Client: The target is a DUF2004 domain-containing protein from unclassified Bacteroidota: MEIKVKNGIDNLLFGASRELVEKTLGKFDKEYFDDDGNILYQYNKLKLTLTFYKDEGFKLAYIQCSSNEITLFGEKIIGKDLEGVFKLLEEKEISDFEYEDYDSFETYTNEDNWLVLNIEYGEVNEIEIGVIINDDDEYEWKV

The starting nanobody, numbered sequentially rather than by an antibody scheme: EVQLVESGGGVVQPGGSLRLSCVASRIIKGLEFVAWYRQTPGNQRDWLATIAPGSRKYYADSVKGRFTVSRDNAKNTVYLQMNSLRPEDTALYYCRDFRRGYWGQGTLVTVSS

Structure prediction before any mutation:
């Protein structure tokens, strides 16, 4: 599976319906809701969590993945050291990360691409991407 | 231009409670990734709590169990509920929107007897 920054994961694009996701990945292992009533689908075998925004008609808007088979720009990054991942991202002109230390783990967030790297023990253990918001305060849906 | 505005600060006794609000100056999309910080004079800002996409909430050890972050998208507002306040919680409290990098101006909390 390939994370496509700004776009989605493989052929599942930001804006995809829950029905399309289920046709593509099969039945979720768990469905639950956040504070705002957004729906989350959890796929345990894929180590994938998908969030569908209620106020946008339950369009796919956020993706979290910790599978060691996930690729970013064609490279496996889960379990890779942070410096190696930053070198890859810099070659793709992705830089300017905001650092946060949450005690038990750390994050690096790139706002332009809405890319979040979750770090434990100096290694990337999870990737998050979201649909970006343009200067007109609109989500940039890909479907 | 959107601005974040913190409110709800004030003076309380030790053991008291306050609820802080972080509201965007107009209705916006994507107020879903917000963190709270506090700052005392002469010190760096300390991270306290984050509410993030994917049903995620994180808390610094110093406030875990006492502070709760929550969101109400209909009001374009993120809250920090602060319970069991201590004198060391006295600080200027800020919120930050990670999707846009905005900071608020801060709201003052004073805990004294």
């Amino acid at each position: 599976m390939e994370i496509k920054v700004k776009n989605g994961i493989d052929n599942l694009l930001f804006g995809a319906s829950r029905e399309l996701v289920e046709k593509t990945l099969g039945k979720f292992d768990k469905e639950y809701f956040d504070d705002d009533g957004n729906i989350l689908y959890q796929y345990n075998k894929l180590k994938l969590t998908l969030t569908f925004y209620k106020d946008e008609g339950f369009k796919l808007a956020y993706i979290q993945c910790s599978s060691n088979e996930i690729t970013l720009f064609g490279e496996k990054i889960i379990g890779k050291d942070l410096e190696g991942v930053f070198k890859l991202l810099e070659e793709k002109e992705i830089s300017d990360f905001e650092y946060e230390d949450y005690d038990s783990f750390e994050t690096y967030t790139n706002e332009d691409n809405w890319l979040v790297l979750n770090i434990e023990y100096g290694e990337v253990n999870e990737i998050e991407i979201g649909v970006i918001i343009n200067d007109d305060d609109e989500y940039e849906w890909k479907v | 231009e959107v601005q974040l505005v913190e409110s709800g600060g004030g003076v309380v006794q030790p053991g008291g409670s306050l609820r802080l609000s972080c509201v965007a100056s107009r209705i916006i999309k994507g107020l879903e990734f917000v963190a709270w910080y506090r700052q005392t004079p002469g010190n760096q800002r300390d991270w306290l709590a984050t509410i993030a996409p994917g049903s995620r909430k994180y808390y610094a050890d110093s406030v875990k169990g006492r502070f709760t972050v929550s969101r109400d998208n209909a009001k374009n507002t993120v809250y920090l509920q602060m319970n069991s306040l201590r004198p060391e919680d006295t600080a200027l409290y800020y919120c930050r929107d990670f999707r846009r990098g905005y900071w608020g101006q801060g709201t003052l909390v004073t805990v004294s007897s």

Consultant: All structures and outcomes here are model predictions, plausible but unverified by measurement.

Client: The first design swaps I to V at position 28 (CDR1) and R to A at position 100 (CDR3). I28 rests against target D137, and R100 salt-bridges it. Label the predicted binding: gain, loss or neutral.

Consultant: Loss. V28 only grazes D137, and A100 has no steady partner. The missing charge pair probably matters, though neither swap is isolated. The start remains our template.

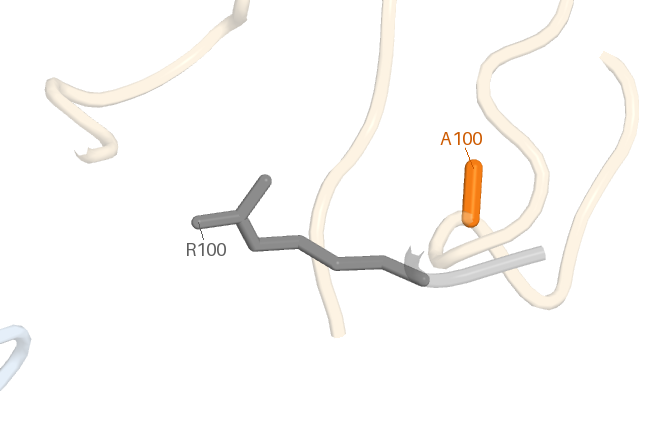
R to A at position 100, with the old binder overlaid on the new pose: old side chain gray, new orange, and no target residues (otherwise blue) near enough to draw. Only one of the repeated predictions is pictured each time, with dashes for its possible hydrogen bonds; a bond that most other predictions lack is treated as absent in the text.

Client: Y to A at position 58, in CDR2, where the ring lies against target Y102 and F105. Would dropping this design mean missing a better binder?

Consultant: No, predicted binding is about the same. A58 hardly reaches Y102, so the ring seems dispensable. The template stays.

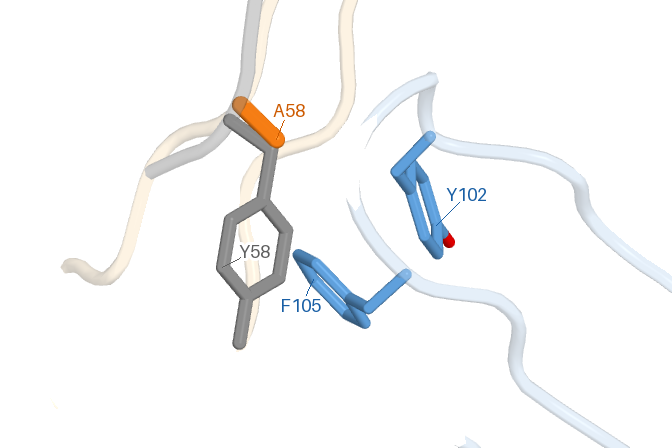
Y to A at position 58, with target Y102 and F105.

Client: I to G at position 28, beside target D137, and G to D at position 101, a CDR3 residue brushing target E111. Gain, loss or no change?

Consultant: No predicted change, so neither is kept. G28 scarcely meets D137, and D101 sits near the like-charged target E98 and E111. Both spots appear tolerant.

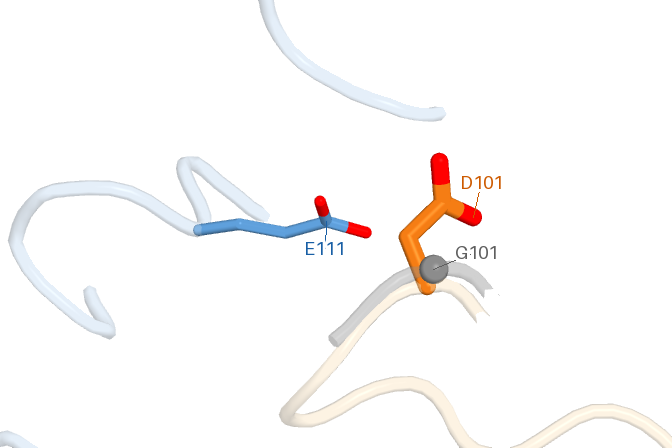
G to D at position 101, with target E111.

Client: K to R at position 29, in CDR1. The lysine salt-bridges target E56 and leans on Y139. Does this retain, exceed or fall short of the template's binding?

Consultant: It is predicted to exceed it, and becomes the template. R29 keeps both contacts and adds packing and backbone hydrogen bonds with target D137, probably securing that loop.

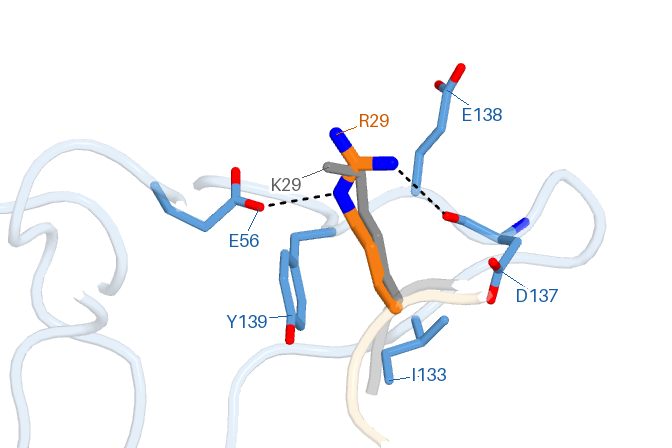
K to R at position 29, with target E56, D137 and Y139.

Client: I to R at position 28, again beside target D137. Claim: this design and the template bind about equally. True or false?

Consultant: True, as modelled. R28 gains a backbone hydrogen bond to D137 and a salt bridge to target E138, but these contacts bring no evident benefit. I28 stays.

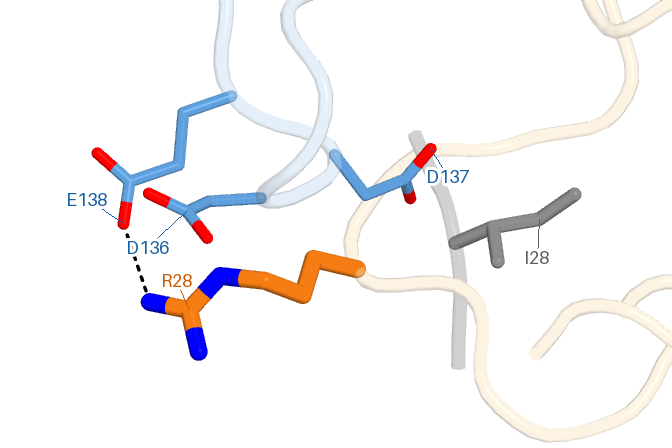
I to R at position 28, with target D136, D137 and E138.

Client: S to K at position 55, in CDR2. The serine nestles against target D35, hydrogen-bonding to its backbone. Keep or toss?

Consultant: Toss; predicted binding worsens sharply. K55 leaves D35 for target F33 and D34. Despite the acids nearby, a short polar side chain apparently fits better.

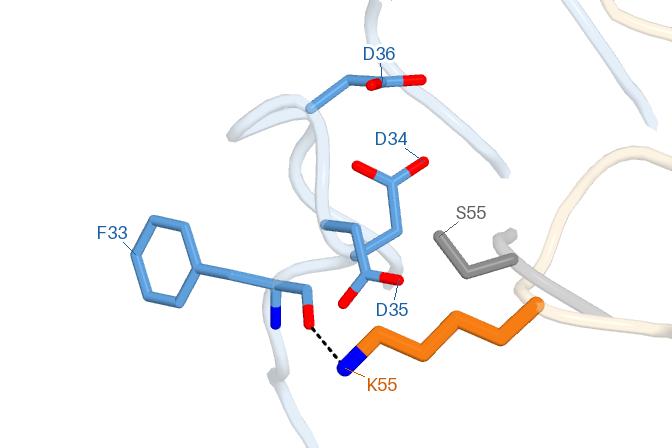
S to K at position 55, with target F33 through D36.

Client: I to R at position 28, F to Y at position 33 (CDR1), and A to R at position 52 (CDR2). I28 touches target D137, F33 touches W114, and A52 lacks a steady partner. How would you label this design?

Consultant: Neutral in predicted binding, so the template holds. R28 pairs with target E138, Y33 hydrogen-bonds to Y102, and R52 reaches N118 and E128. Binder R96 loses its bridge to target E100, perhaps offsetting those additions.

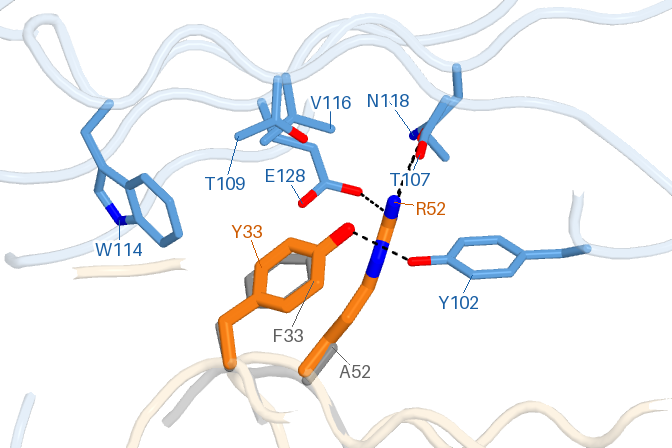
F to Y at position 33 and A to R at position 52, with target Y102, W114, N118 and E128.

Client: E to D at position 32 (CDR1) and G to R at position 54 (CDR2). E32 packs and hydrogen-bonds with target Y53; G54 skims D34 and L40. Would dropping this one cost me a better binder?

Consultant: No, drop it; predicted binding declines steeply. D32 keeps the hydrogen bond but not the packing, while R54 reaches target L40, T49 and Q64. Shortening the acid or crowding the turn could be responsible.

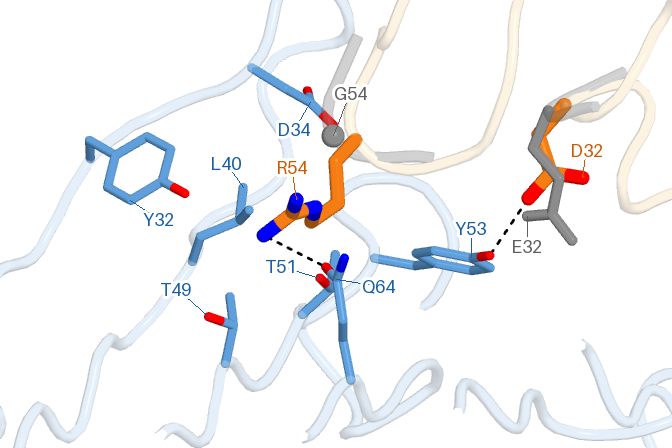
G to R at position 54 and E to D at position 32, with target L40, T49, Y53 and Q64.

Client: E to G at position 32, P to D at position 53 (CDR2), and F to M at position 98 (CDR3). The old residues contact, respectively, target Y53, Y62, and E100 with W114. Gain, loss or no change?

Consultant: A large predicted loss. G32 lets go and M98 barely reaches the target. D53 hydrogen-bonds to target Y53, evidently without compensating, but blame cannot be divided.

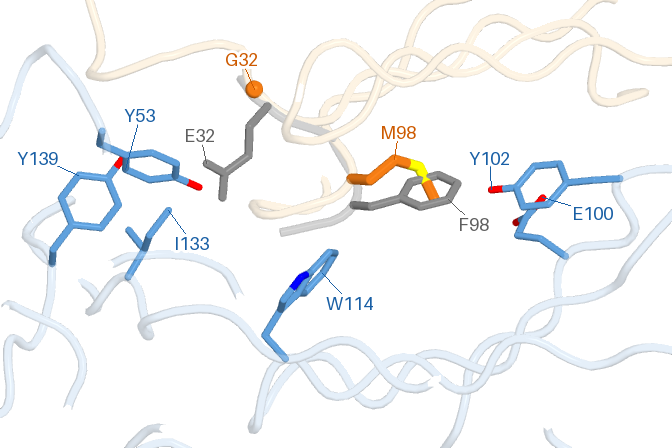
F to M at position 98 and E to G at position 32, with target Y53, E100 and W114.

Client: G to M at position 30 (CDR1), G to T at position 54, and Y to L at position 58. G30 grazes target Y139, G54 skims D34 and L40, and Y58 meets Y102 and F105. Does this retain, exceed or fall short?

Consultant: It falls far short in predicted binding. The model finds no reliable placement, so contacts cannot explain why. Lost glycine flexibility is one possibility.

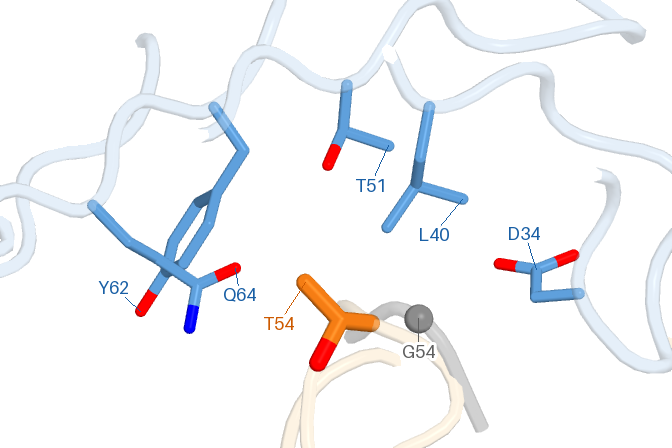
G to T at position 54, with target D34 and L40.

Client: F to Y at position 33, T to I at position 50 (CDR2), and F to K at position 98. F33 touches target W114, T50 touches Y102, and F98 touches E100 and W114. Claim: binding matches the template's. True or false?

Consultant: False; it is predicted to bind better, and becomes the template. Y33 adds a hydrogen bond to target E128, I50 stays against Y102, and K98 bridges target E98 and E100. Lysine plausibly suits those acids better than a ring, though credit is unresolved.

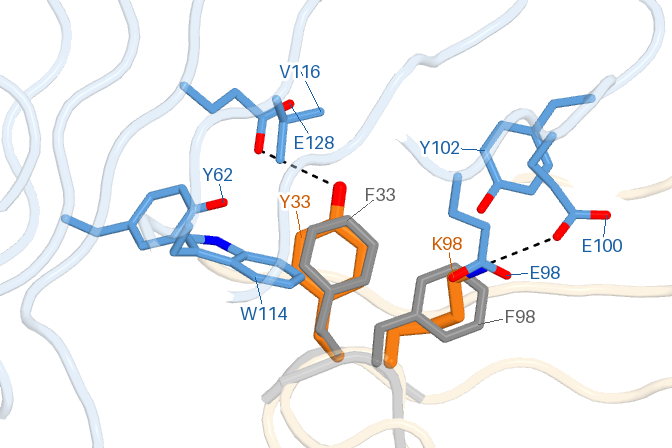
F to K at position 98 and F to Y at position 33, with target E98, E100, W114 and E128.

Client: R to I at position 29 and A to R at position 52. R29 engages target E56, D137 and Y139; A52 still has no steady partner. Keep or toss?

Consultant: Keep; predicted binding improves, giving a new template. I29 gives up E56 but lies against target I133 and D137 through Y139, retaining a backbone hydrogen bond. R52 touches F105, hydrogen-bonds to N118 and bridges E128, which Y33 releases. R52 also appeared in a neutral design, so the gain may depend on I29 or on context.

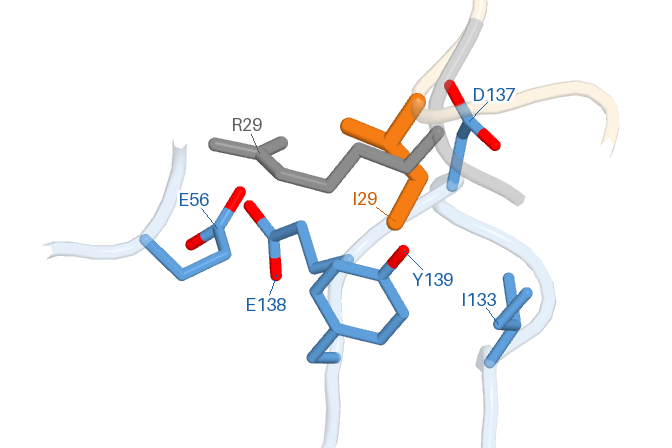
R to I at position 29, with target E56, I133 and Y139.

Client: Y to F at position 33, I to T at position 50, and K to Q at position 98. Y33 touches target W114, I50 touches Y102, and K98 bridges E98 and E100. Your label?

Consultant: Loss, predicted to be large. F33 keeps W114, but T50 hardly meets Y102 and uncharged Q98 forms neither bridge. Lost charge and packing may both contribute.

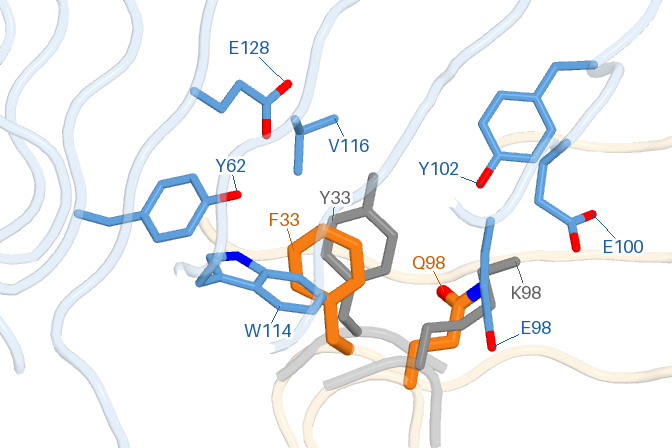
K to Q at position 98 and Y to F at position 33, with target E98, E100 and W114.

Client: S to G at position 55 and R to P at position 96 (CDR3). S55 holds target D35; R96 bridges target E98. Would skipping this design mean missing a better binder?

Consultant: No, predicted binding falls heavily. G55 releases D35, P96 has no steady partner, and CDR1 loosens from target D137. Proline might also distort the base of CDR3.

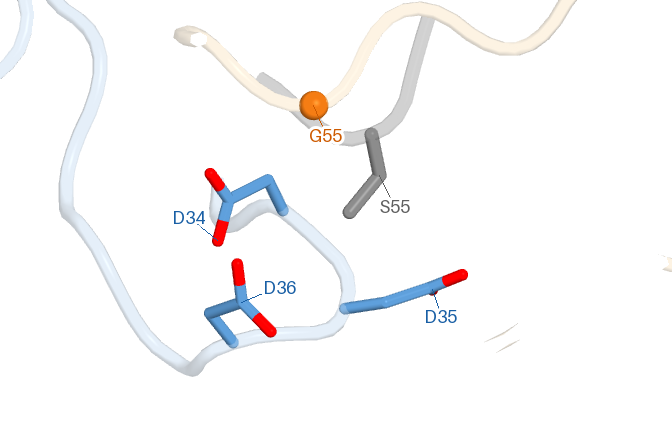
S to G at position 55, with target D34, D35 and D36.

Client: S to G at position 55, R to Y at position 56 (CDR2), and K to H at position 98. S55 holds target D35, R56 meets Q64 and bridges E128, and K98 bridges E98 and E100. Gain, loss or no change?

Consultant: A large predicted loss. G55 again releases D35, Y56 hydrogen-bonds to target Y32 instead, and H98 merely rests on E100. Removing positive charges probably hurts against this acidic surface, though the swaps are not separated.

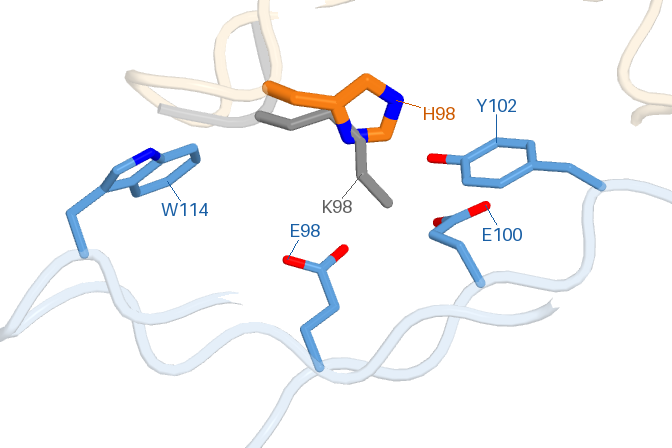
K to H at position 98, with target E98 and E100.

Client: Which design is best overall?

Consultant: The template carrying I29, Y33, I50, R52 and K98. It is predicted to bind far better than the start, with a confidently modelled interface: EVQLVESGGGVVQPGGSLRLSCVASRIIIGLEYVAWYRQTPGNQRDWLAIIRPGSRKYYADSVKGRFTVSRDNAKNTVYLQMNSLRPEDTALYYCRDKRRGYWGQGTLVTVSS

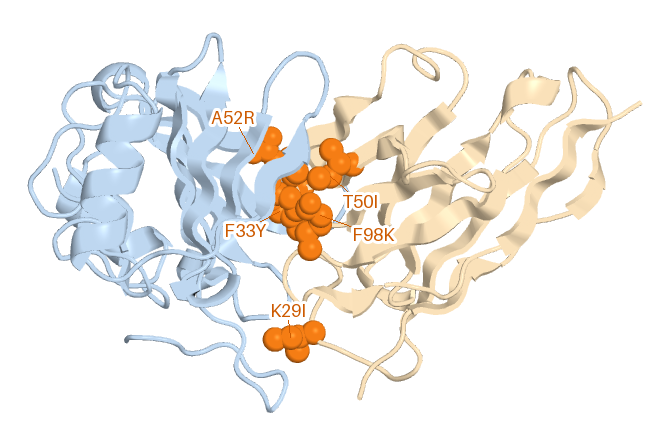
The final complex, target pale blue and binder pale orange, with side chains differing from the start as orange spheres.

Client: What does this target want from a binder?

Consultant: The predictions favor positive side chains facing its acids: binder R52 and R56 at target E128, R96 and K98 at the E98/E100 patch, and R100 at D137. They also favor nonpolar packing, with binder I29 against target I133 and Y139, an aromatic at 33 against W114, and I50 against Y102. Binder E32 suits target Y53, and small, polar S55 suits D35, while positions 28 and 58 look more forgiving.

Avoid lysine at 55. On evidence from combined swaps only, also avoid replacing G54, shortening E32, putting glycine at 55 or removing those positive charges.